Mutations in a minibinder against a bacterial cytoplasmic protein

The target is a bacterial cytoplasmic protein with the sequence: MDCIEAHKYSFANKTMLKHEKKCGCFYCCKIFSPNEIEDWCEDEPDWTAICPYCGIDSVIGESIGYPLTKESLEKMHKEWF

The starting minibinder has the sequence: GRIRRKIKIYKKNFKADEEEVKEVVREYFENGEILEVKFNPAGEYLMVIVRDKNGGEWAMYIPVEVVQ

Here is the predicted structure of the unmutated complex.
């Protein structure tokens, strides 16, 4: 999975994220527990996570098949921002 | 983590200062275009839809302080 394909996992991801131990934001490149997520944006067919640190809807889970590291999040940041 | 500043909204008119919203958005999106601003009183935030310099669209939640 490349960083272009990973983007779709940042959308309508509440159900997926509740089963994760770790997630990360590819805007601010922080890695954190999904339990820190306080805000969700309503989307179809599910809610989308809002990063608790930067406030942007750019959160992906650890298990999606894209590496969850500072380096990989920075690479994804460069692709999308 | 980066500290997000709060935007003040007065209960009498429920309006945020447009220039203050632009300032916050510019901290995250250089040349970001604001497409929509929606106040959510239940969660005490502004939802802002931003188009970035590459044409991508993002939801940005800005915390607010509701004042009397």
């Amino acid at each position: 999975m490349d960083c272009i394909e990973a983007h779709k996992y940042s959308f309508a991801n509440k159900t997926m994220l509740k089963h994760e131990k770790k997630c990360g934001c590819f805007y601010c490149c922080k890695i954190f527990s999904p339990n820190e997520i306080e805000d969700w944006c309503e989307d179809e067919p599910d809610w989308t996570a809002i990063c608790p640190y930067c406030g942007i809807d750019s959160v992906i889970g650890e298990s999606i098949g894209y590496p969850l590291t500072k380096e990989s999040l920075e690479k994804m940041h460069k692709e999308w921002f | 983590g980066r500290i997000r500043r709060k935007i003040k909204i007065y209960k009498k008119n429920f309006k945020a200062d447009e220039e203050e919203v632009k300032e916050v958005v510019r901290e995250y999106f250089e040349n970001g275009e604001i497409l929509e601003v929606k106040f959510n009183p239940a969660g005490e935030y502004l939802m802002v839809i931003v188009r970035d310099k590459n044409g991508g669209e993002w939801a940005m939640y800005i915390p607010v302080e509701v004042v009397q």

All structures and changes in binding described here are computed predictions, and none has been checked by experiment.

1. The first variant combines Ala59→Phe and Tyr61→Trp on the binder's fourth strand. Ala59 and Tyr61 form backbone hydrogen bonds with target Asp57 and Gly55, respectively, and Tyr61 rests against target Asp39, Cys41 and Ile50. Predicted binding is far weaker, so the starting design remains the current lead. No reliable bound structure emerges. Larger rings may crowd the paired backbones, though neither mutation can be blamed alone.

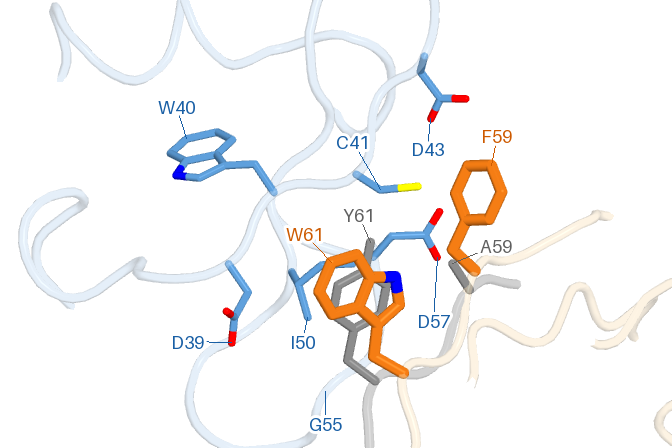
Tyr61→Trp and Ala59→Phe, with old side chains in gray, new ones in orange, and target residues including Asp39, Ile50 and Asp57 in blue. Dashes in these pictures mark polar contacts in a single prediction; a bond that most other predictions lack is treated as absent in the text.

2. Tyr61→Gln alone replaces the ring beside target Asp39, Cys41 and Ile50. This variant is a better predicted binder and becomes the current lead. Gln61 keeps the backbone bond and adds a hydrogen bond to Asp39, suggesting that a flexible polar group suits this acidic site. Elsewhere, binder Arg4 reaches target Cys54, and binder Met47 meets Ile50.

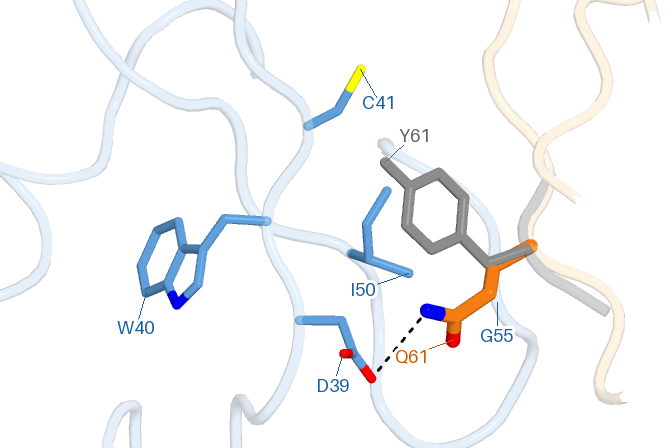
Tyr61→Gln beside target Asp39, Cys41, Ile50 and Gly55.

3. Arg4→Val alters a binder loop residue that lies against target Cys54 and hydrogen-bonds to its backbone. The mutation is expected to hurt and is not kept. Valine makes no lasting contact, probably because its side chain is short and cannot donate a hydrogen bond.

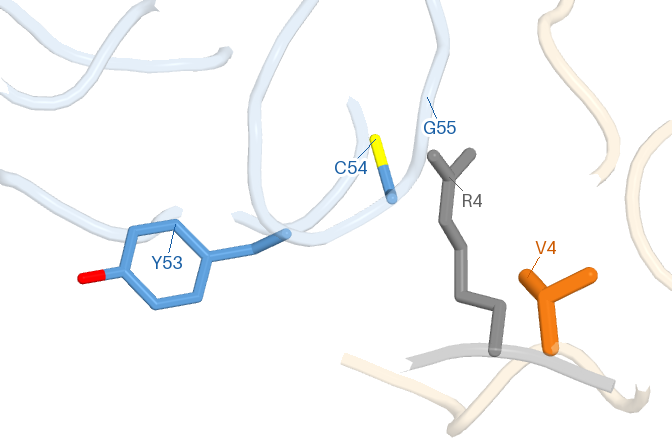
Arg4→Val near target Tyr53, Cys54 and Gly55.

4. Tyr45→Leu, on the binder's third strand, replaces a residue that only grazes target Asp39. Predicted affinity decreases sharply, and Tyr45 stays. Leucine settles against Asp39, but binder Arg4 releases target Cys54, and binder Met47 trades target Ile50 for Cys41. The cost may lie in these rearrangements more than in leucine itself.

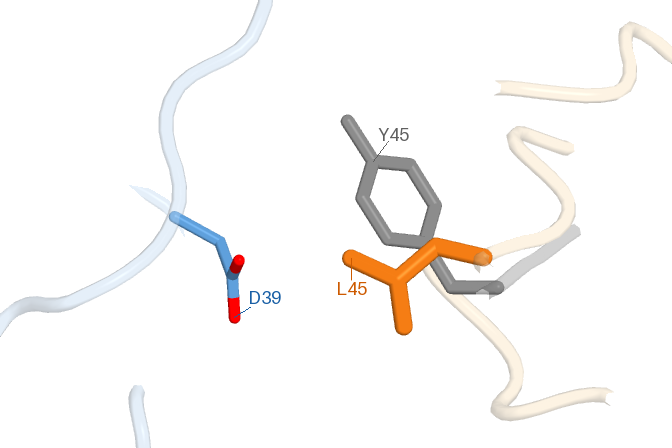
Tyr45→Leu next to target Asp39.

5. Tyr45→Pro, Gly56→Arg and Gln61→Lys come together. Tyr45 skims target Asp39, Gln61 hydrogen-bonds to it, and Gly56, on the fourth strand, has no steady partner. The calculation favors the combination, and all three mutations enter the current lead. Lys61 forms a salt bridge with Asp39, Arg56 lies against target Trp80, and Pro45 makes no stable contact. Binder Met47 gains target Cys41, while binder Arg4 loses target Cys54. Charge pairing and the added packing are plausible causes, but their shares cannot be separated.

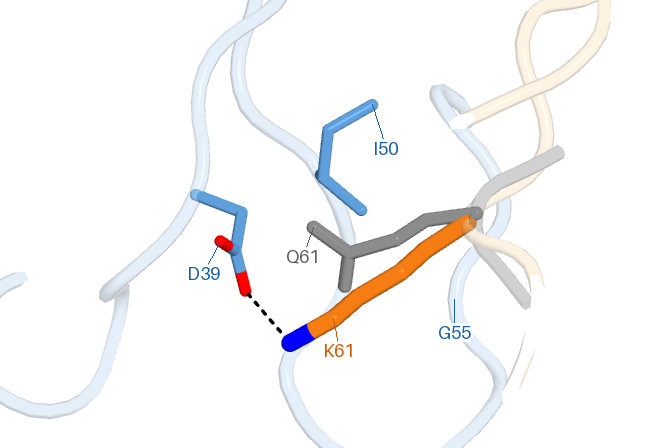
Gln61→Lys with target Asp39, Ile50 and Gly55.

6. The next variant carries Pro45→Leu, Met47→Val and Lys61→Thr. Pro45 has no firm contact, Met47 covers target Cys41 and Ile50 from the third strand, and Lys61 pairs with target Asp39. It is a much poorer predicted binder and is dropped. Its placement on the target is uncertain, but valine and threonine are probably too short to preserve the packing, and threonine cannot form a salt bridge.

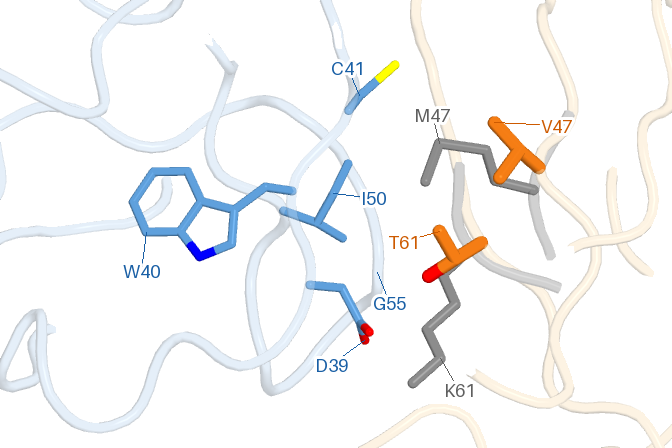
Lys61→Thr and Met47→Val near target Asp39, Cys41 and Ile50.

7. Gly43→Ala, in a binder loop, and Ile49→Lys, on the third strand, change residues without persistent target contacts. Predicted binding is essentially unchanged, and neither is kept. Ala43 finds no partner, and Lys49 only brushes target Asp43, perhaps too lightly for the opposite charges to matter. Binder Lys61 shifts its packing from target Gly55 to Ile50.

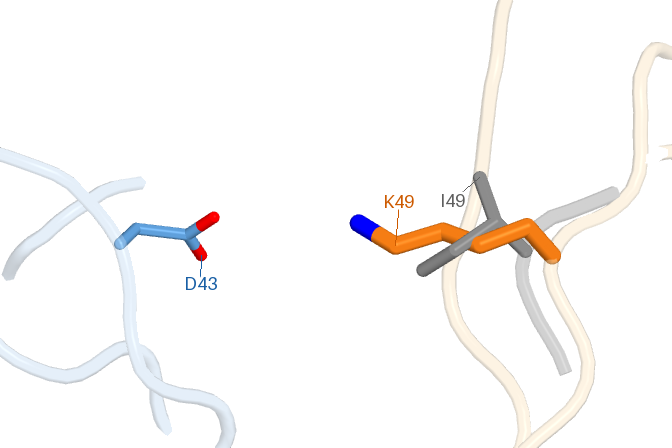
Ile49→Lys beside target Asp43.

8. Asp52→Ala trims a third-strand binder residue in marginal contact with target Trp80. The mutation is disfavored by the calculation, so Asp52 stays. Alanine sits against Trp80, but the binder shifts, and its Met47 and Ala59 both lose target Cys41. Aspartate may help position the binder while touching little of the target itself.

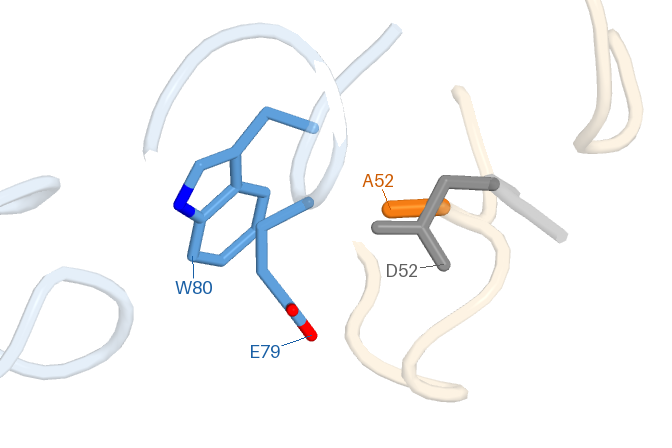
Asp52→Ala near target Glu79 and Trp80, with the old binder superimposed on the new pose.

9. Leu46→Pro is paired with Lys61→Arg. Leu46, on the binder's third strand, has no regular target contact, whereas Lys61 holds the salt bridge to target Asp39. Predicted affinity falls steeply, and the current lead stands. There is no trustworthy pose to inspect. Arginine retains the charge, and proline may disrupt the strand by removing a backbone hydrogen-bond donor, but neither is tested alone.

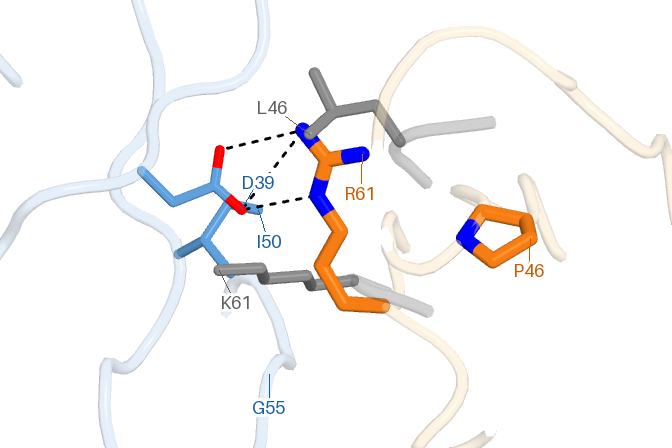
Lys61→Arg and Leu46→Pro with target Asp39, Ile50 and Gly55.

10. Leu46→Lys accompanies Trp58→Val. Leu46 does not engage the target, while Trp58, on the binder's fourth strand, nestles among target His7, Phe26, Trp80 and Phe81. The pair is expected to hurt greatly and is set aside. The complex cannot be modelled with confidence. Valine probably underfills the aromatic pocket, and a charge at position 46 may also disturb the binder's fold.

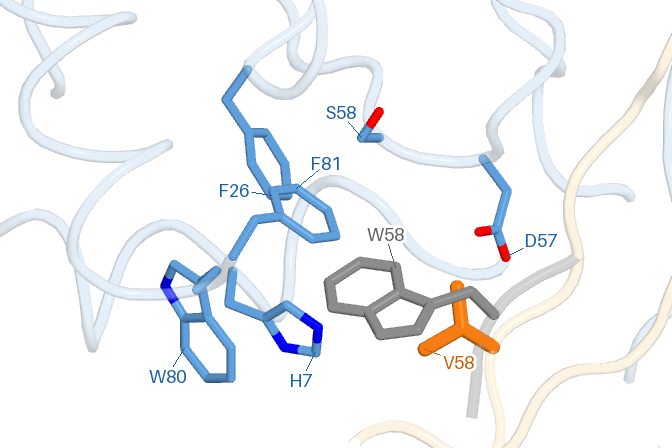
Trp58→Val among target His7, Phe26, Trp80 and Phe81, with the variant superimposed on the earlier pose.

11. Asp52→Trp and Trp58→His change the binder residue at the fringe of target Trp80 and the one filling the aromatic pocket. Predicted binding is much weaker, and neither is retained. Trp52 meets target Tyr27 and Phe81, while binder Tyr28 loses its hold on target Tyr27 and Ile56. His58 hydrogen-bonds to target His7 and Asp57 but lacks the contacts with Phe26 and Trp80. The new interactions apparently fail to repay the lost packing.

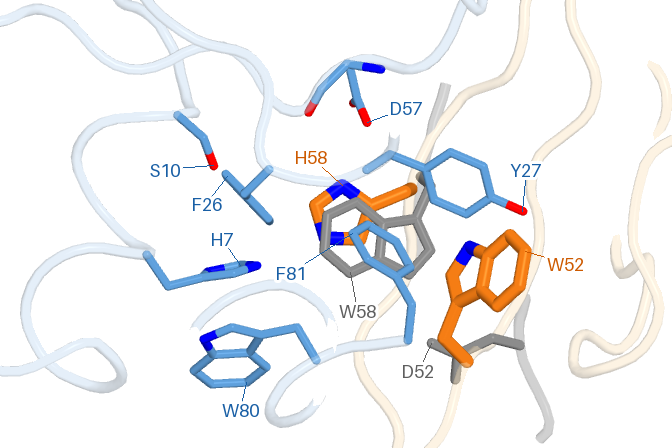
Trp58→His and Asp52→Trp with target His7, Phe26, Tyr27, Asp57, Trp80 and Phe81.

12. This variant joins Glu27→Met, Asp52→Met and Arg56→Gln. Glu27, in the binder's helix, lightly touches target Tyr27, while Asp52 grazes target Trp80 and Arg56 rests on it. Predicted affinity decreases, leaving the current lead in place. Met27 has no steady contact, Met52 reaches target Phe81, Gln56 remains on Trp80, and binder Trp58 adds target Asp57. These contacts do not readily explain the loss.

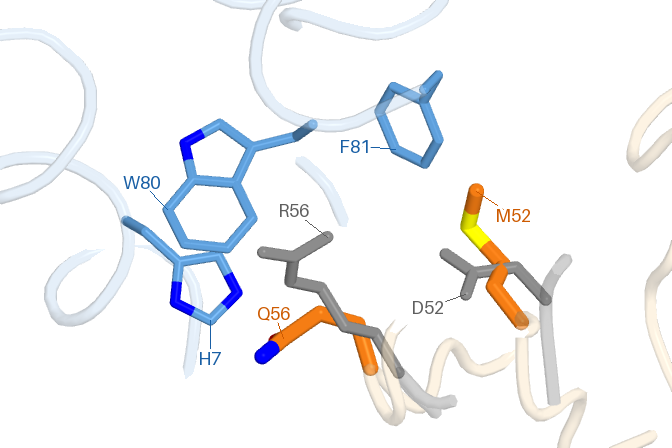
Arg56→Gln and Asp52→Met near target His7, Trp80 and Phe81.

13. Met47→Tyr, Arg56→Leu and Trp58→Asn replace, respectively, the binder's contacts with target Cys41 and Ile50, with target Trp80, and with the aromatic pocket. The result is a poorer predicted binder and is not carried forward. Leu56 keeps Trp80, but Tyr47 disengages and Asn58 only skims target Asp57 and Phe81. New contacts from binder Lys53 to Phe81 and binder Asn54 to the Trp80 backbone may partly offset the lost packing.

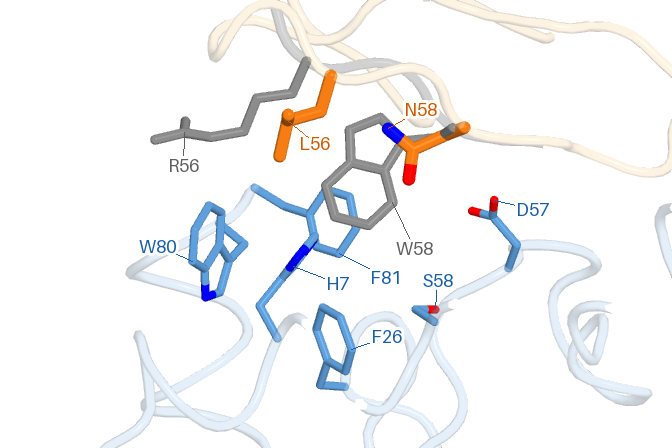
Trp58→Asn and Arg56→Leu among target His7, Phe26, Trp80 and Phe81.

14. Pro45→Leu alone changes a third-strand binder residue with no stable target contact. Predicted affinity stays about level, so the current lead keeps proline. Leu45 leans on target Asp39 while binder Met47 loses target Cys41, and the two effects may cancel. The contrast with variant 4 suggests that leucine's effect depends on what it replaces and on its neighbors.

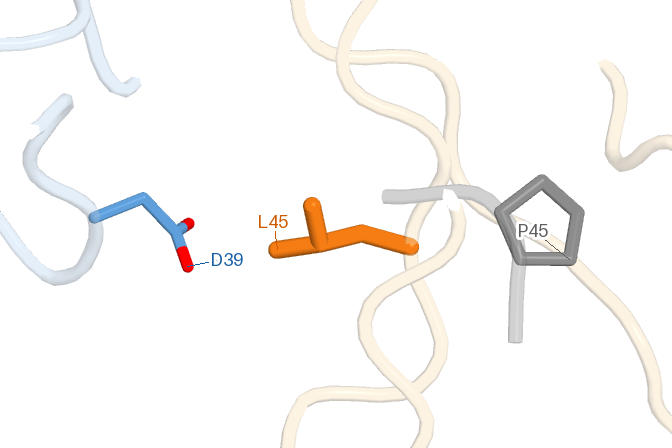
Pro45→Leu beside target Asp39, with the old binder superimposed on the new pose.

15. Pro45→Leu now comes with Ile49→Lys, both replacing binder residues that lack steady target partners. Predicted binding is stronger, and this variant becomes the current lead. Leu45 rests on target Asp39, Lys49 forms a salt bridge with target Asp43, and binder Lys61 gains target Ile50. Comparison with variant 14 points to Lys49 as the useful addition. Because it brought no gain alongside Ala43 and Pro45 in variant 7, it may need Leu45 to position the strand.

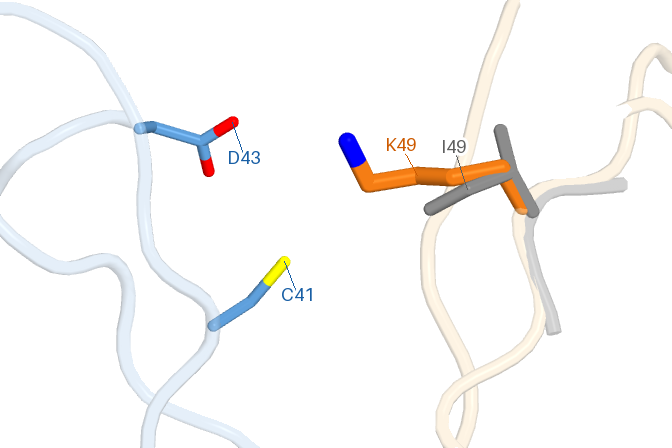
Ile49→Lys with target Cys41 and Asp43.

16. Gly1→Trp, Trp58→Phe and Ala59→Arg are combined. Gly1, at the binder's tip, brushes target Lys30 and Tyr53, Trp58 fills the aromatic pocket, and Ala59 fits against target Cys41 and Asp57. The calculation strongly disfavors the set, and none is kept. Trp1 makes only glancing contact, and Phe58 gains target Ile56 but loses His7. Arg59 forms salt bridges with target Asp43 and Asp57, and binder Arg56 with target Glu79. However, binder Lys49 loses Asp43, and binder Met47 leaves target Cys41 and Ile50. Arg59 may displace interactions worth more than those it adds, though its effect is not isolated.

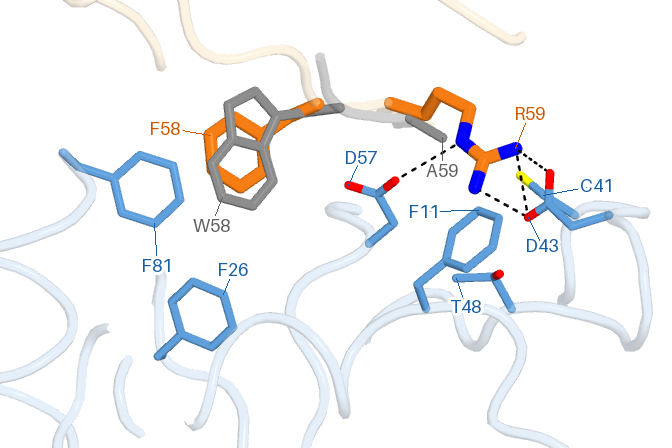
Ala59→Arg and Trp58→Phe near target Phe26, Cys41, Asp43, Asp57 and Phe81.

The best design overall is variant 15, a far better predicted binder than the start, with a confidently modelled interface. Its net mutations are Tyr45→Leu, Ile49→Lys, Gly56→Arg and Tyr61→Lys.

Its sequence is: GRIRRKIKIYKKNFKADEEEVKEVVREYFENGEILEVKFNPAGELLMVKVRDKNGREWAMKIPVEVVQ

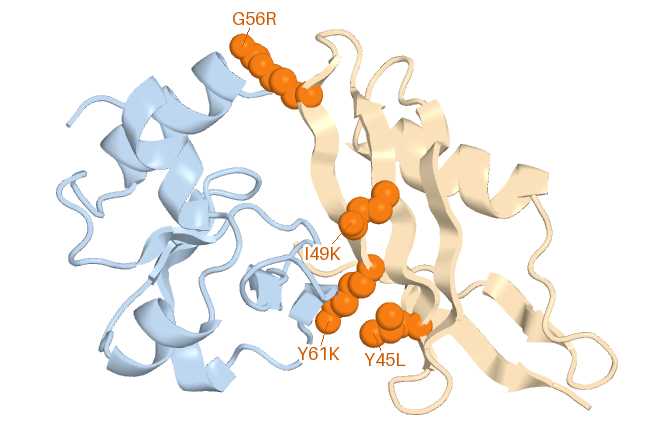
The whole final complex, with the target in pale blue, the binder in pale orange, and side chains that differ from the start as orange spheres.

The predictions favor a binder whose fourth strand pairs with the backbone of target Gly55 and Asp57, with a small alanine at position 59 and a tryptophan at 58 filling the pocket of target His7, Phe26, Trp80 and Phe81. Hydrophobic packing surrounds this strand: binder Tyr28, Phe29 and Met60 cover target Ile56, and a flexible Met47 spans target Cys41 and Ile50.

Toward the target's acidic loops, the calculation favors long, positive side chains, with binder Lys61 meeting Asp39 and Lys49 meeting Asp43, the latter in the company of Leu45. In the final model, binder Arg2 also pairs with target Glu38, and binder Arg56 lies on target Trp80. Binder Asp52 appears worth keeping despite its slight contact.

The predictions disfavor variants that shrink binder Trp58, enlarge Ala59, or replace Met47 or Leu46, although each of these warnings rests on combined mutations. Extra hydrogen bonds and salt bridges are not expected to help when they come at the expense of the central packing.